Scientist: The binder covers a largely helical surface of the regulatory protein RecX from Proteiniphilum, where hydrophobic patches lie among lysines and arginines.

The target sequence is: MIMDKKGKIITEEAAYARMARTCSQKECAPFDITRKLKRMELTEPVIDKIIHRLKKEKFLDEKRFIRSYIHDKLHFNKWGKGKIALFLKCKQLPQELIEEGFAEFSDISFGLSLQPMLEKKWKSVTGKSDYEKRGKLIRYALGRGFSMEEVMACMKRMEMGDAFDETQ

The starting minibinder, 68 residues long, is: SEEEKIFKKYEKIIKEKGYDILDIIEEADDDDDSEESNEKKDILIFALVKNGYLSTKKFIEYIKLVKN

Predicted starting complex, target first:
Amino acid sequence: MIMDKKGKIITEEAAYARMARTCSQKECAPFDITRKLKRMELTEPVIDKIIHRLKKEKFLDEKRFIRSYIHDKLHFNKWGKGKIALFLKCKQLPQELIEEGFAEFSDISFGLSLQPMLEKKWKSVTGKSDYEKRGKLIRYALGRGFSMEEVMACMKRMEMGDAFDETQ
Amino acid sequence: SEEEKIFKKYEKIIKEKGYDILDIIEEADDDDDSEESNEKKDILIFALVKNGYLSTKKFIEYIKLVKN
Repeated sequence: MIMDKKGKIITEEAAYARMARTCSQKECAPFDITRKLKRMELTEPVIDKIIHRLKKEKFLDEKRFIRSYIHDKLHFNKWGKGKIALFLKCKQLPQELIEEGFAEFSDISFGLSLQPMLEKKWKSVTGKSDYEKRGKLIRYALGRGFSMEEVMACMKRMEMGDAFDETQ
Repeated sequence: SEEEKIFKKYEKIIKEKGYDILDIIEEADDDDDSEESNEKKDILIFALVKNGYLSTKKFIEYIKLVKN
């Protein structure tokens, strides 16, 4: 039993139940739950015990988190592979599982959204010159996690197809 | 070197503003072209370099393009 002063009681069982409820509402990584439990001032042995139980009961599943996250960011947010990978790494997920998760998706899938997205962005980007506007386009694409090589190849294709011609 | 100056600049900004990289990753996704939004995008691009998802050489090329 872990109690704060002034009568607020947070037992291991109550903390587990609260975290299980959190995991039921939204997919969580162990990193997320560990941070929440630390804010409750639980000790490392108690946190480890709760995390282990949550994994055993399938409230936490690292492979499921990774697969779901890659799917959502690729298909709905149109992120490049680098940004997705960076986020998963920052969540302290095992590198081997991250690599396994990406292997379930083709590299072609990660590149398909780039050109339509840049063509749409070009129509709305502002600047005093085409040079400045192209710089903003590059920042936008790099910030969504696409490689510089992909971005430059894409912009070259757009130039050959007259995508940068706004007078038409 | 130019590389060291650029890296020190972004590390200083991160430290001074207390940026959380997980928040930056999600916040850099907006269409806003403000200086604040662009700074967050640049911090994300820097984080990609530090974590091996974008080469240092390409990052320096990018910085030259946006520096004027």

Colleague: Every structure and binding outcome here is computed, not measured. Each variant is compared with the template, the best design so far.

Scientist: Take I45H/L48R, in the binder's third helix. I45 lies against target R139 and L142, and L48 against target G82 and L86.

Colleague: Computed binding goes down sharply. H45 keeps only target L142, and R48 only L86. Polar side chains probably suit these hydrophobic contacts poorly, though either substitution could dominate.

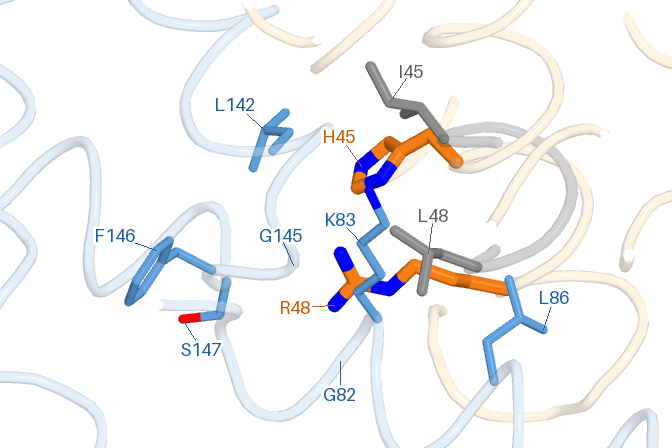
L48R and I45H near target G82, L86 and L142, with old side chains gray, new ones orange and target residues blue. Each close-up shows one of several predicted models, with close polar atoms joined by dashes; the text counts only contacts that most of the models share.

Scientist: What about L22F/E26S/K64F? In the second helix, L22 meets target F31, F87, C90 and K91, and E26 meets F87. K64 grazes target Y131.

Colleague: Predicted binding is essentially unchanged. F22 keeps leucine's partners, S26 lets go, and F64 stays peripheral. The patch around binder position 22 seems to have room for a ring.

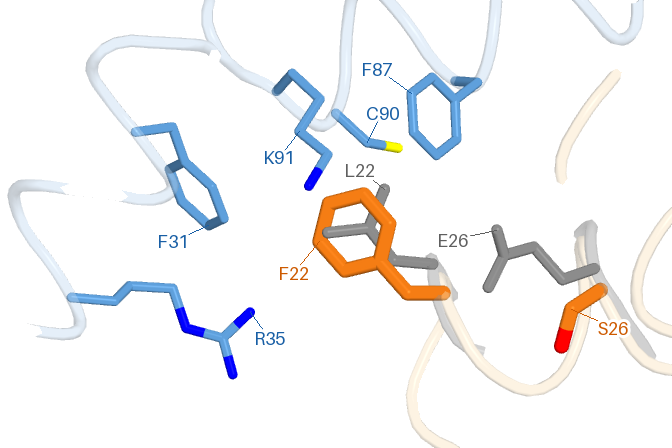
L22F and E26S with target F31, F87, C90 and K91.

Scientist: And E61H/L65Q, in the fourth helix? E61 has no stable partner, while L65 rests on target Y131.

Colleague: It underperforms in silico. H61 remains unengaged, Q65 only brushes the tyrosine, and binder N38 and K41 lose target R139. An amide may be a poor replacement for leucine beside an aromatic ring.

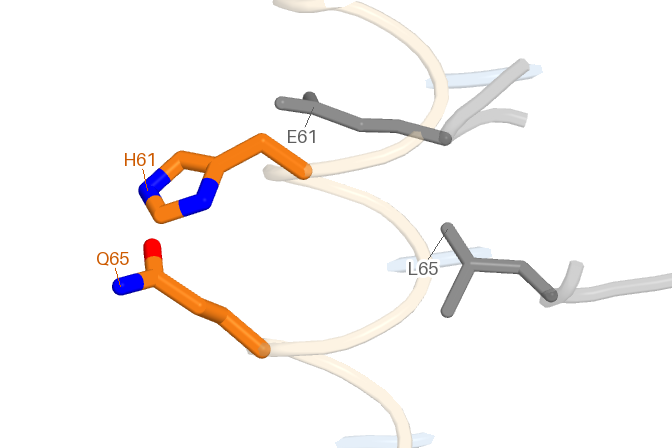
L65Q and E61H, with the old binder laid onto the new pose and no target residue close enough to draw.

Scientist: How does L22F/I25L/E35D fare? L22 occupies that same patch, and E35 has no partner. I25 contacts target W79, K83, L86 and F87, with a backbone hydrogen bond to K83.

Colleague: It is predicted to bind more weakly. F22 again keeps its contacts and D35 makes none, but L25 loses target W79. Since L22F was tolerated earlier, I suspect the altered branching at position 25.

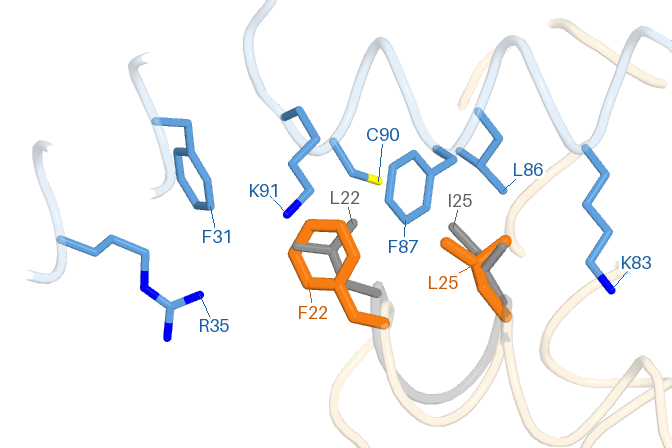
L22F and I25L beside target F31, K83, L86 and F87.

Scientist: Consider I45R/K58L. I45 sits against target R139 and L142, and K58 against target M148.

Colleague: The pair is predicted to impair binding. L58 retains the methionine, whereas R45 loses target L142 and only skims R139 and G143. Like histidine, arginine probably fails to replace isoleucine's hydrophobic packing, and it brings positive charge near a target arginine.

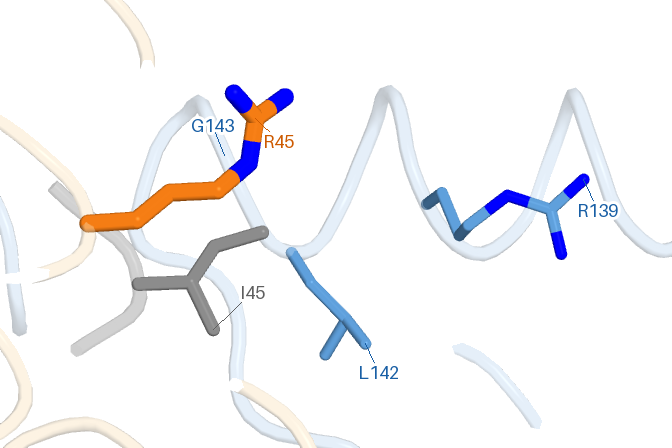
I45R near target R139, L142 and G143.

Scientist: What happens with D30T/L65I? D30 is a loop residue without a steady partner, and L65 leans on target Y131.

Colleague: Computed binding goes up, and this becomes the template. T30 lightly touches target Y140. I65 contacts target I138 and forms a backbone hydrogen bond with Y131. Isoleucine may seat the fourth helix better, but the loop substitution could contribute too.

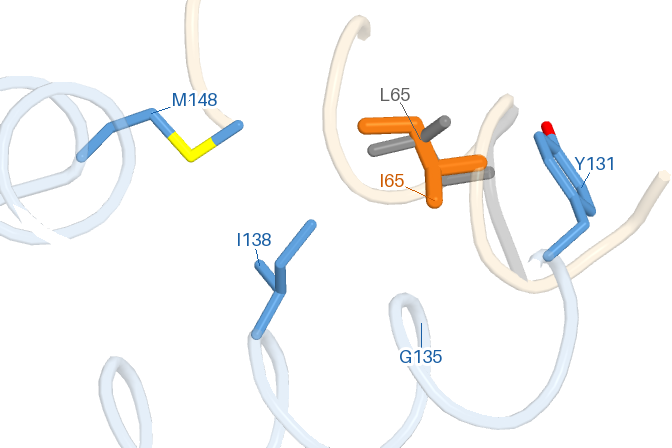
L65I with target Y131, G135, I138 and M148.

Scientist: Then L22I/D42S/Y62F? L22 lies by target F31 and F87, and D42 forms a salt bridge with target R139. Y62 hydrogen-bonds to that arginine and presses against it, I138 and L142.

Colleague: This variant underperforms badly in silico. I22 keeps its partners, but S42 and F62 both disengage, and binder I65 loses its contacts. Removing the carboxylate and hydroxyl that held target R139 plausibly loosens this whole side.

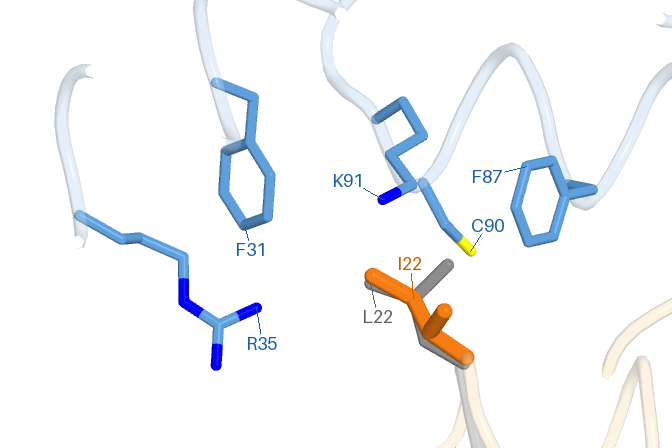
L22I among target F31, F87, C90 and K91.

Scientist: What of I25L/L44Y/V66F? I25 reaches target W79 and its neighbours, L44 touches target K83 and G143, and V66 touches target G135 and R139.

Colleague: It is predicted to bind far more weakly. Y44 adds target L142 and F66 adds K136, but L25 again misses W79, and binder L48 loses target G82 and L86. The larger rings may prop the surfaces apart.

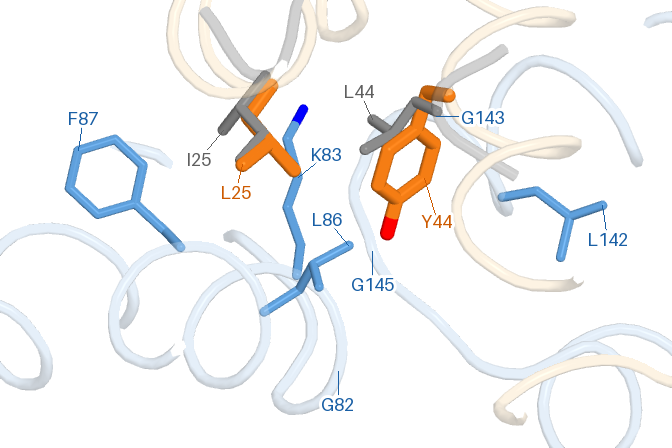
I25L and L44Y near target K83, L86, F87, L142 and G143.

Scientist: And I21V/A28G/L54M? I21 contacts target C90, while A28 and the loop residue L54 just brush target K83 and M148, respectively.

Colleague: Computed binding holds about level, so the template stays. V21 shifts to target L86, G28 loses touch, and M54 reaches target L142. Binder I25 gives up target K83, so gains and losses may cancel.

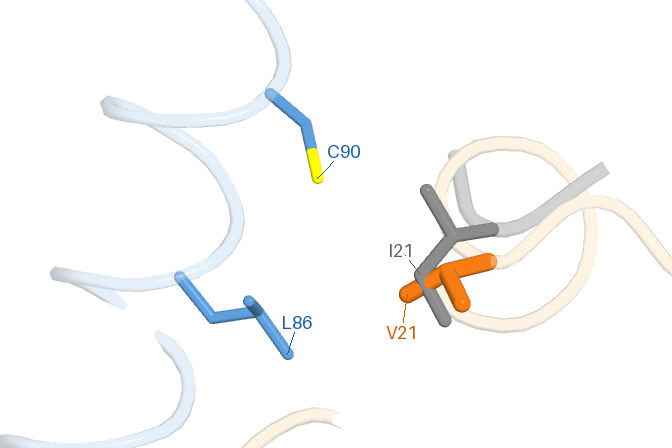
I21V beside target L86 and C90.

Scientist: How about D29K/Y53S/K64V? Loop residue D29 hydrogen-bonds to target N77 and W79 and forms a salt bridge with R144. Y53 covers target G82, A85 and L86, and K64 grazes target Y131.

Colleague: Computed binding drops steeply, and the complex cannot be modelled reliably, so the new contacts are unknown. Reversing a charge beside target R144 and removing the tyrosine ring are both plausible causes.

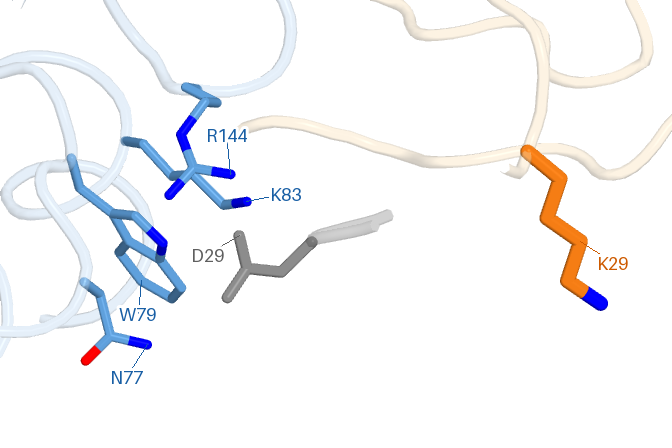
D29K near target N77, W79 and R144, with the variant laid onto the earlier design's pose.

Scientist: Take I25V/L44A/Y53G. I25 spans target W79, K83, L86 and F87, L44 meets target K83 and G143, and Y53 covers target G82, A85 and L86.

Colleague: Together they are predicted to impair binding severely. V25 keeps only target K83 and F87, while A44 and G53 hold nothing steadily. Shrinking all three probably leaves the hydrophobic surface around target L86 poorly filled.

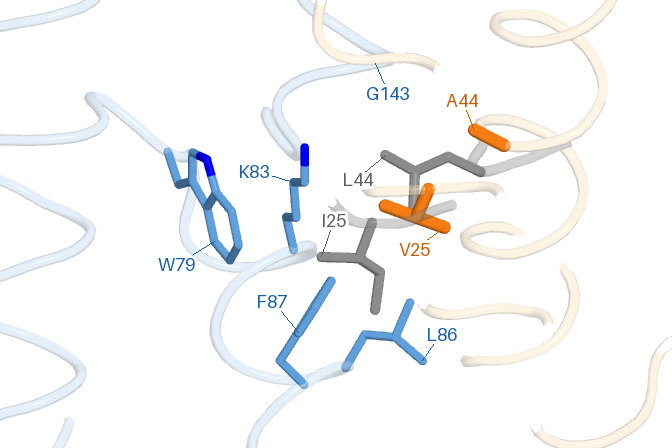
I25V and L44A with target W79, K83, L86, F87 and G143.

Scientist: What does E26F/Y53M/K58Y do? E26 skims target Y69, K73, W79 and F87, Y53 lies over target A85 and L86, and K58 rests on target M148.

Colleague: It underperforms by a wide margin in silico, with no trustworthy placement of the binder to explain why. Every replacement of binder Y53 has accompanied a large predicted loss, though always alongside other substitutions.

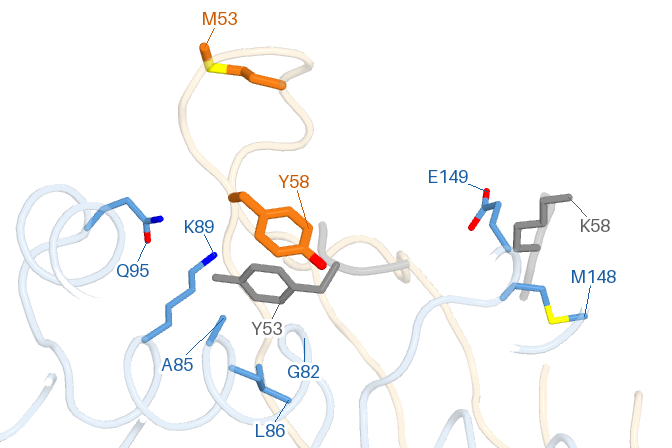
K58Y and Y53M near target A85, L86, M148 and E149, with the variant laid onto the earlier design's pose.

Scientist: And N38A/L54M/T56P? N38 contacts target R139, L54 brushes target M148, and T56, early in the fourth helix, has no partner.

Colleague: This combination is predicted to improve binding and becomes the template. A38 still meets target R139, M54 reaches L142, and binder Y62 gains target M148. P56 stays unengaged, though proline can stabilize the start of a helix. L54M also appeared in a neutral variant, so no single substitution earns the credit.

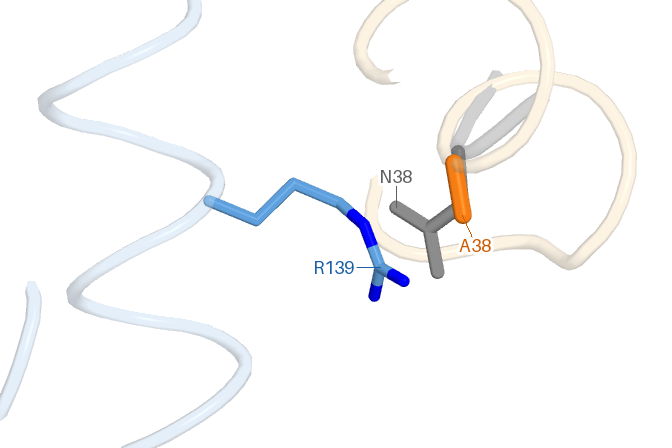
N38A beside target R139.

Scientist: What about E26Q/A47L? Both touch the target only lightly, E26 around target K73 and F87, and A47 at target L86.

Colleague: Computed binding goes down. Q26 only grazes target F87, and L47 gains no firmer hold on L86. Losing negative charge near a basic surface might matter, but E26S was tolerated in an earlier variant, so the cause is unclear.

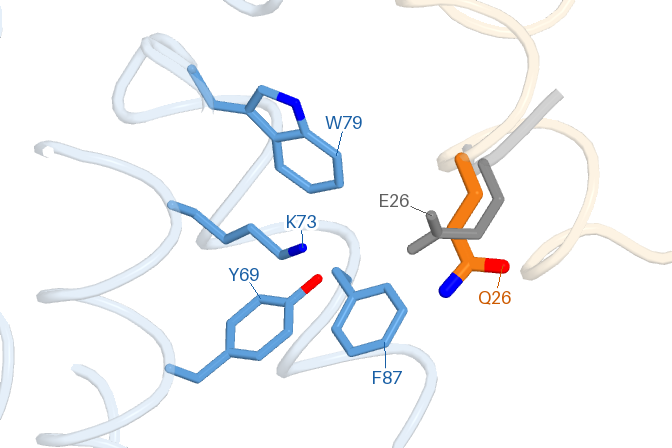
E26Q near target Y69, K73, W79 and F87.

Scientist: Consider I25L/I65L. I25 lies against target W79, K83, L86 and F87, while I65 contacts target I138 and has its backbone hydrogen bond with Y131.

Colleague: The variant is predicted to bind more weakly. Both leucines keep the backbone hydrogen bonds, but L25 loses target W79 and L65 loses I138. Leucine and isoleucine are isomers, so shape is the likely reason.

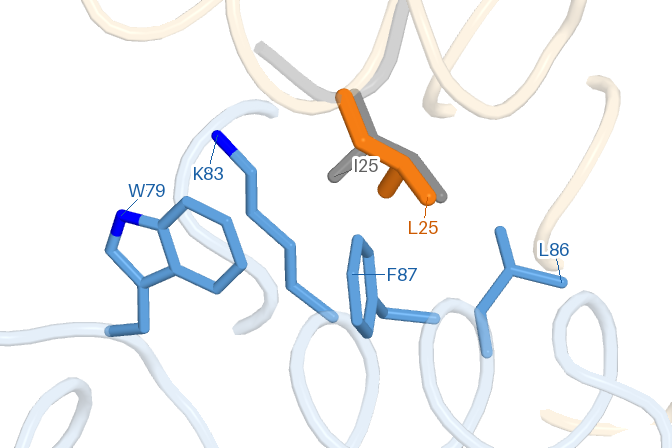
I25L with target W79, K83, L86 and F87.

Scientist: How does L22Y/L48E/N68A compare? L22 meets target F31, F87, C90 and K91, L48 meets target G82 and L86, and the terminal N68 has no partner.

Colleague: Computed binding falls a long way. Y22 loses target K91 but hydrogen-bonds to the C90 backbone, and A68 stays free. Binder E48 and I25 both lose target L86. With L48R in mind, I infer that either charge suits position 48 poorly.

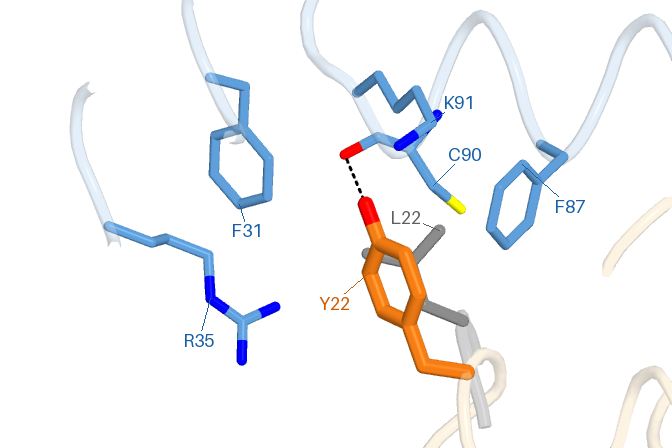
L22Y among target F31, F87, C90 and K91.

Scientist: And E26L/Y62W? E26 skims target W79 and its neighbours. Y62 contacts target I138, R139, L142 and M148, and hydrogen-bonds to R139.

Colleague: It strongly underperforms in silico. L26 settles against target W79. W62 adds target G135 but loses the hydrogen bond, and binder I65 and V66 slip off target I138 and G135, respectively. As with phenylalanine, the missing hydroxyl may matter, and the larger ring may crowd its neighbours.

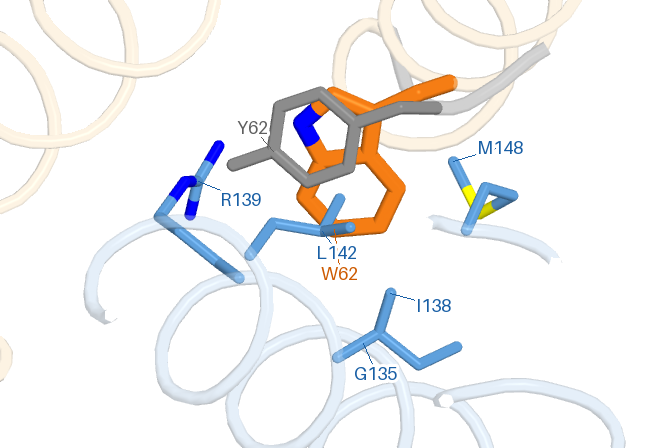
Y62W with target G135, I138, R139, L142 and M148.

Scientist: Which design comes out best overall?

Colleague: The one carrying D30T/N38A/L54M/T56P/L65I. It is predicted to bind far more tightly than the starting design, and its interface is modelled with confidence.

Its sequence is: SEEEKIFKKYEKIIKEKGYDILDIIEEADTDDDSEESAEKKDILIFALVKNGYMSPKKFIEYIKIVKN

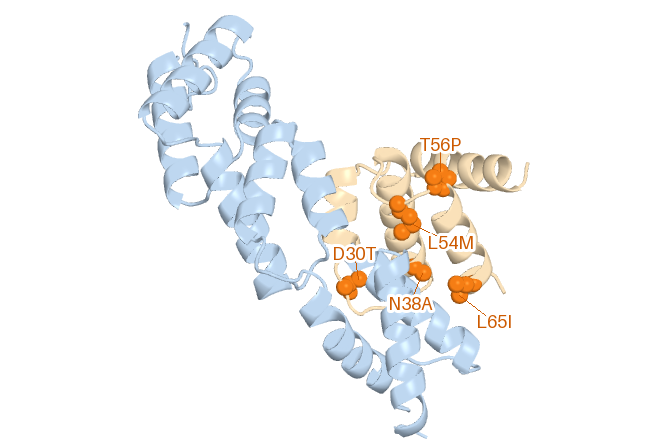
The final complex, with the target pale blue, the binder pale orange and side chains that differ from the start as orange spheres.

Scientist: So what does this target want from a binder?

Colleague: The predictions favor closely fitted hydrophobic side chains on two patches, although individual preferences are inferred from combined substitutions. On the patch around target W79, L86 and F87, they favor isoleucine at binder position 25, leucine at 44 and 48, and tyrosine at 53, with leucine or phenylalanine at 22. Around target I138 and L142, they favor isoleucine at binder positions 45 and 65, with methionine fitting at 54.

They also favor polar partners for the target's basic residues: binder D42 and the Y62 hydroxyl for target R139, binder D29 for target R144, and binder D33 for target K121. They argue against polar or charged side chains at binder positions 45 and 48, a positive charge at 29, larger rings at 44, 62 and 66, and shrinking 25, 44 and 53 together. Even exchanging isoleucine for leucine can cost a modelled contact.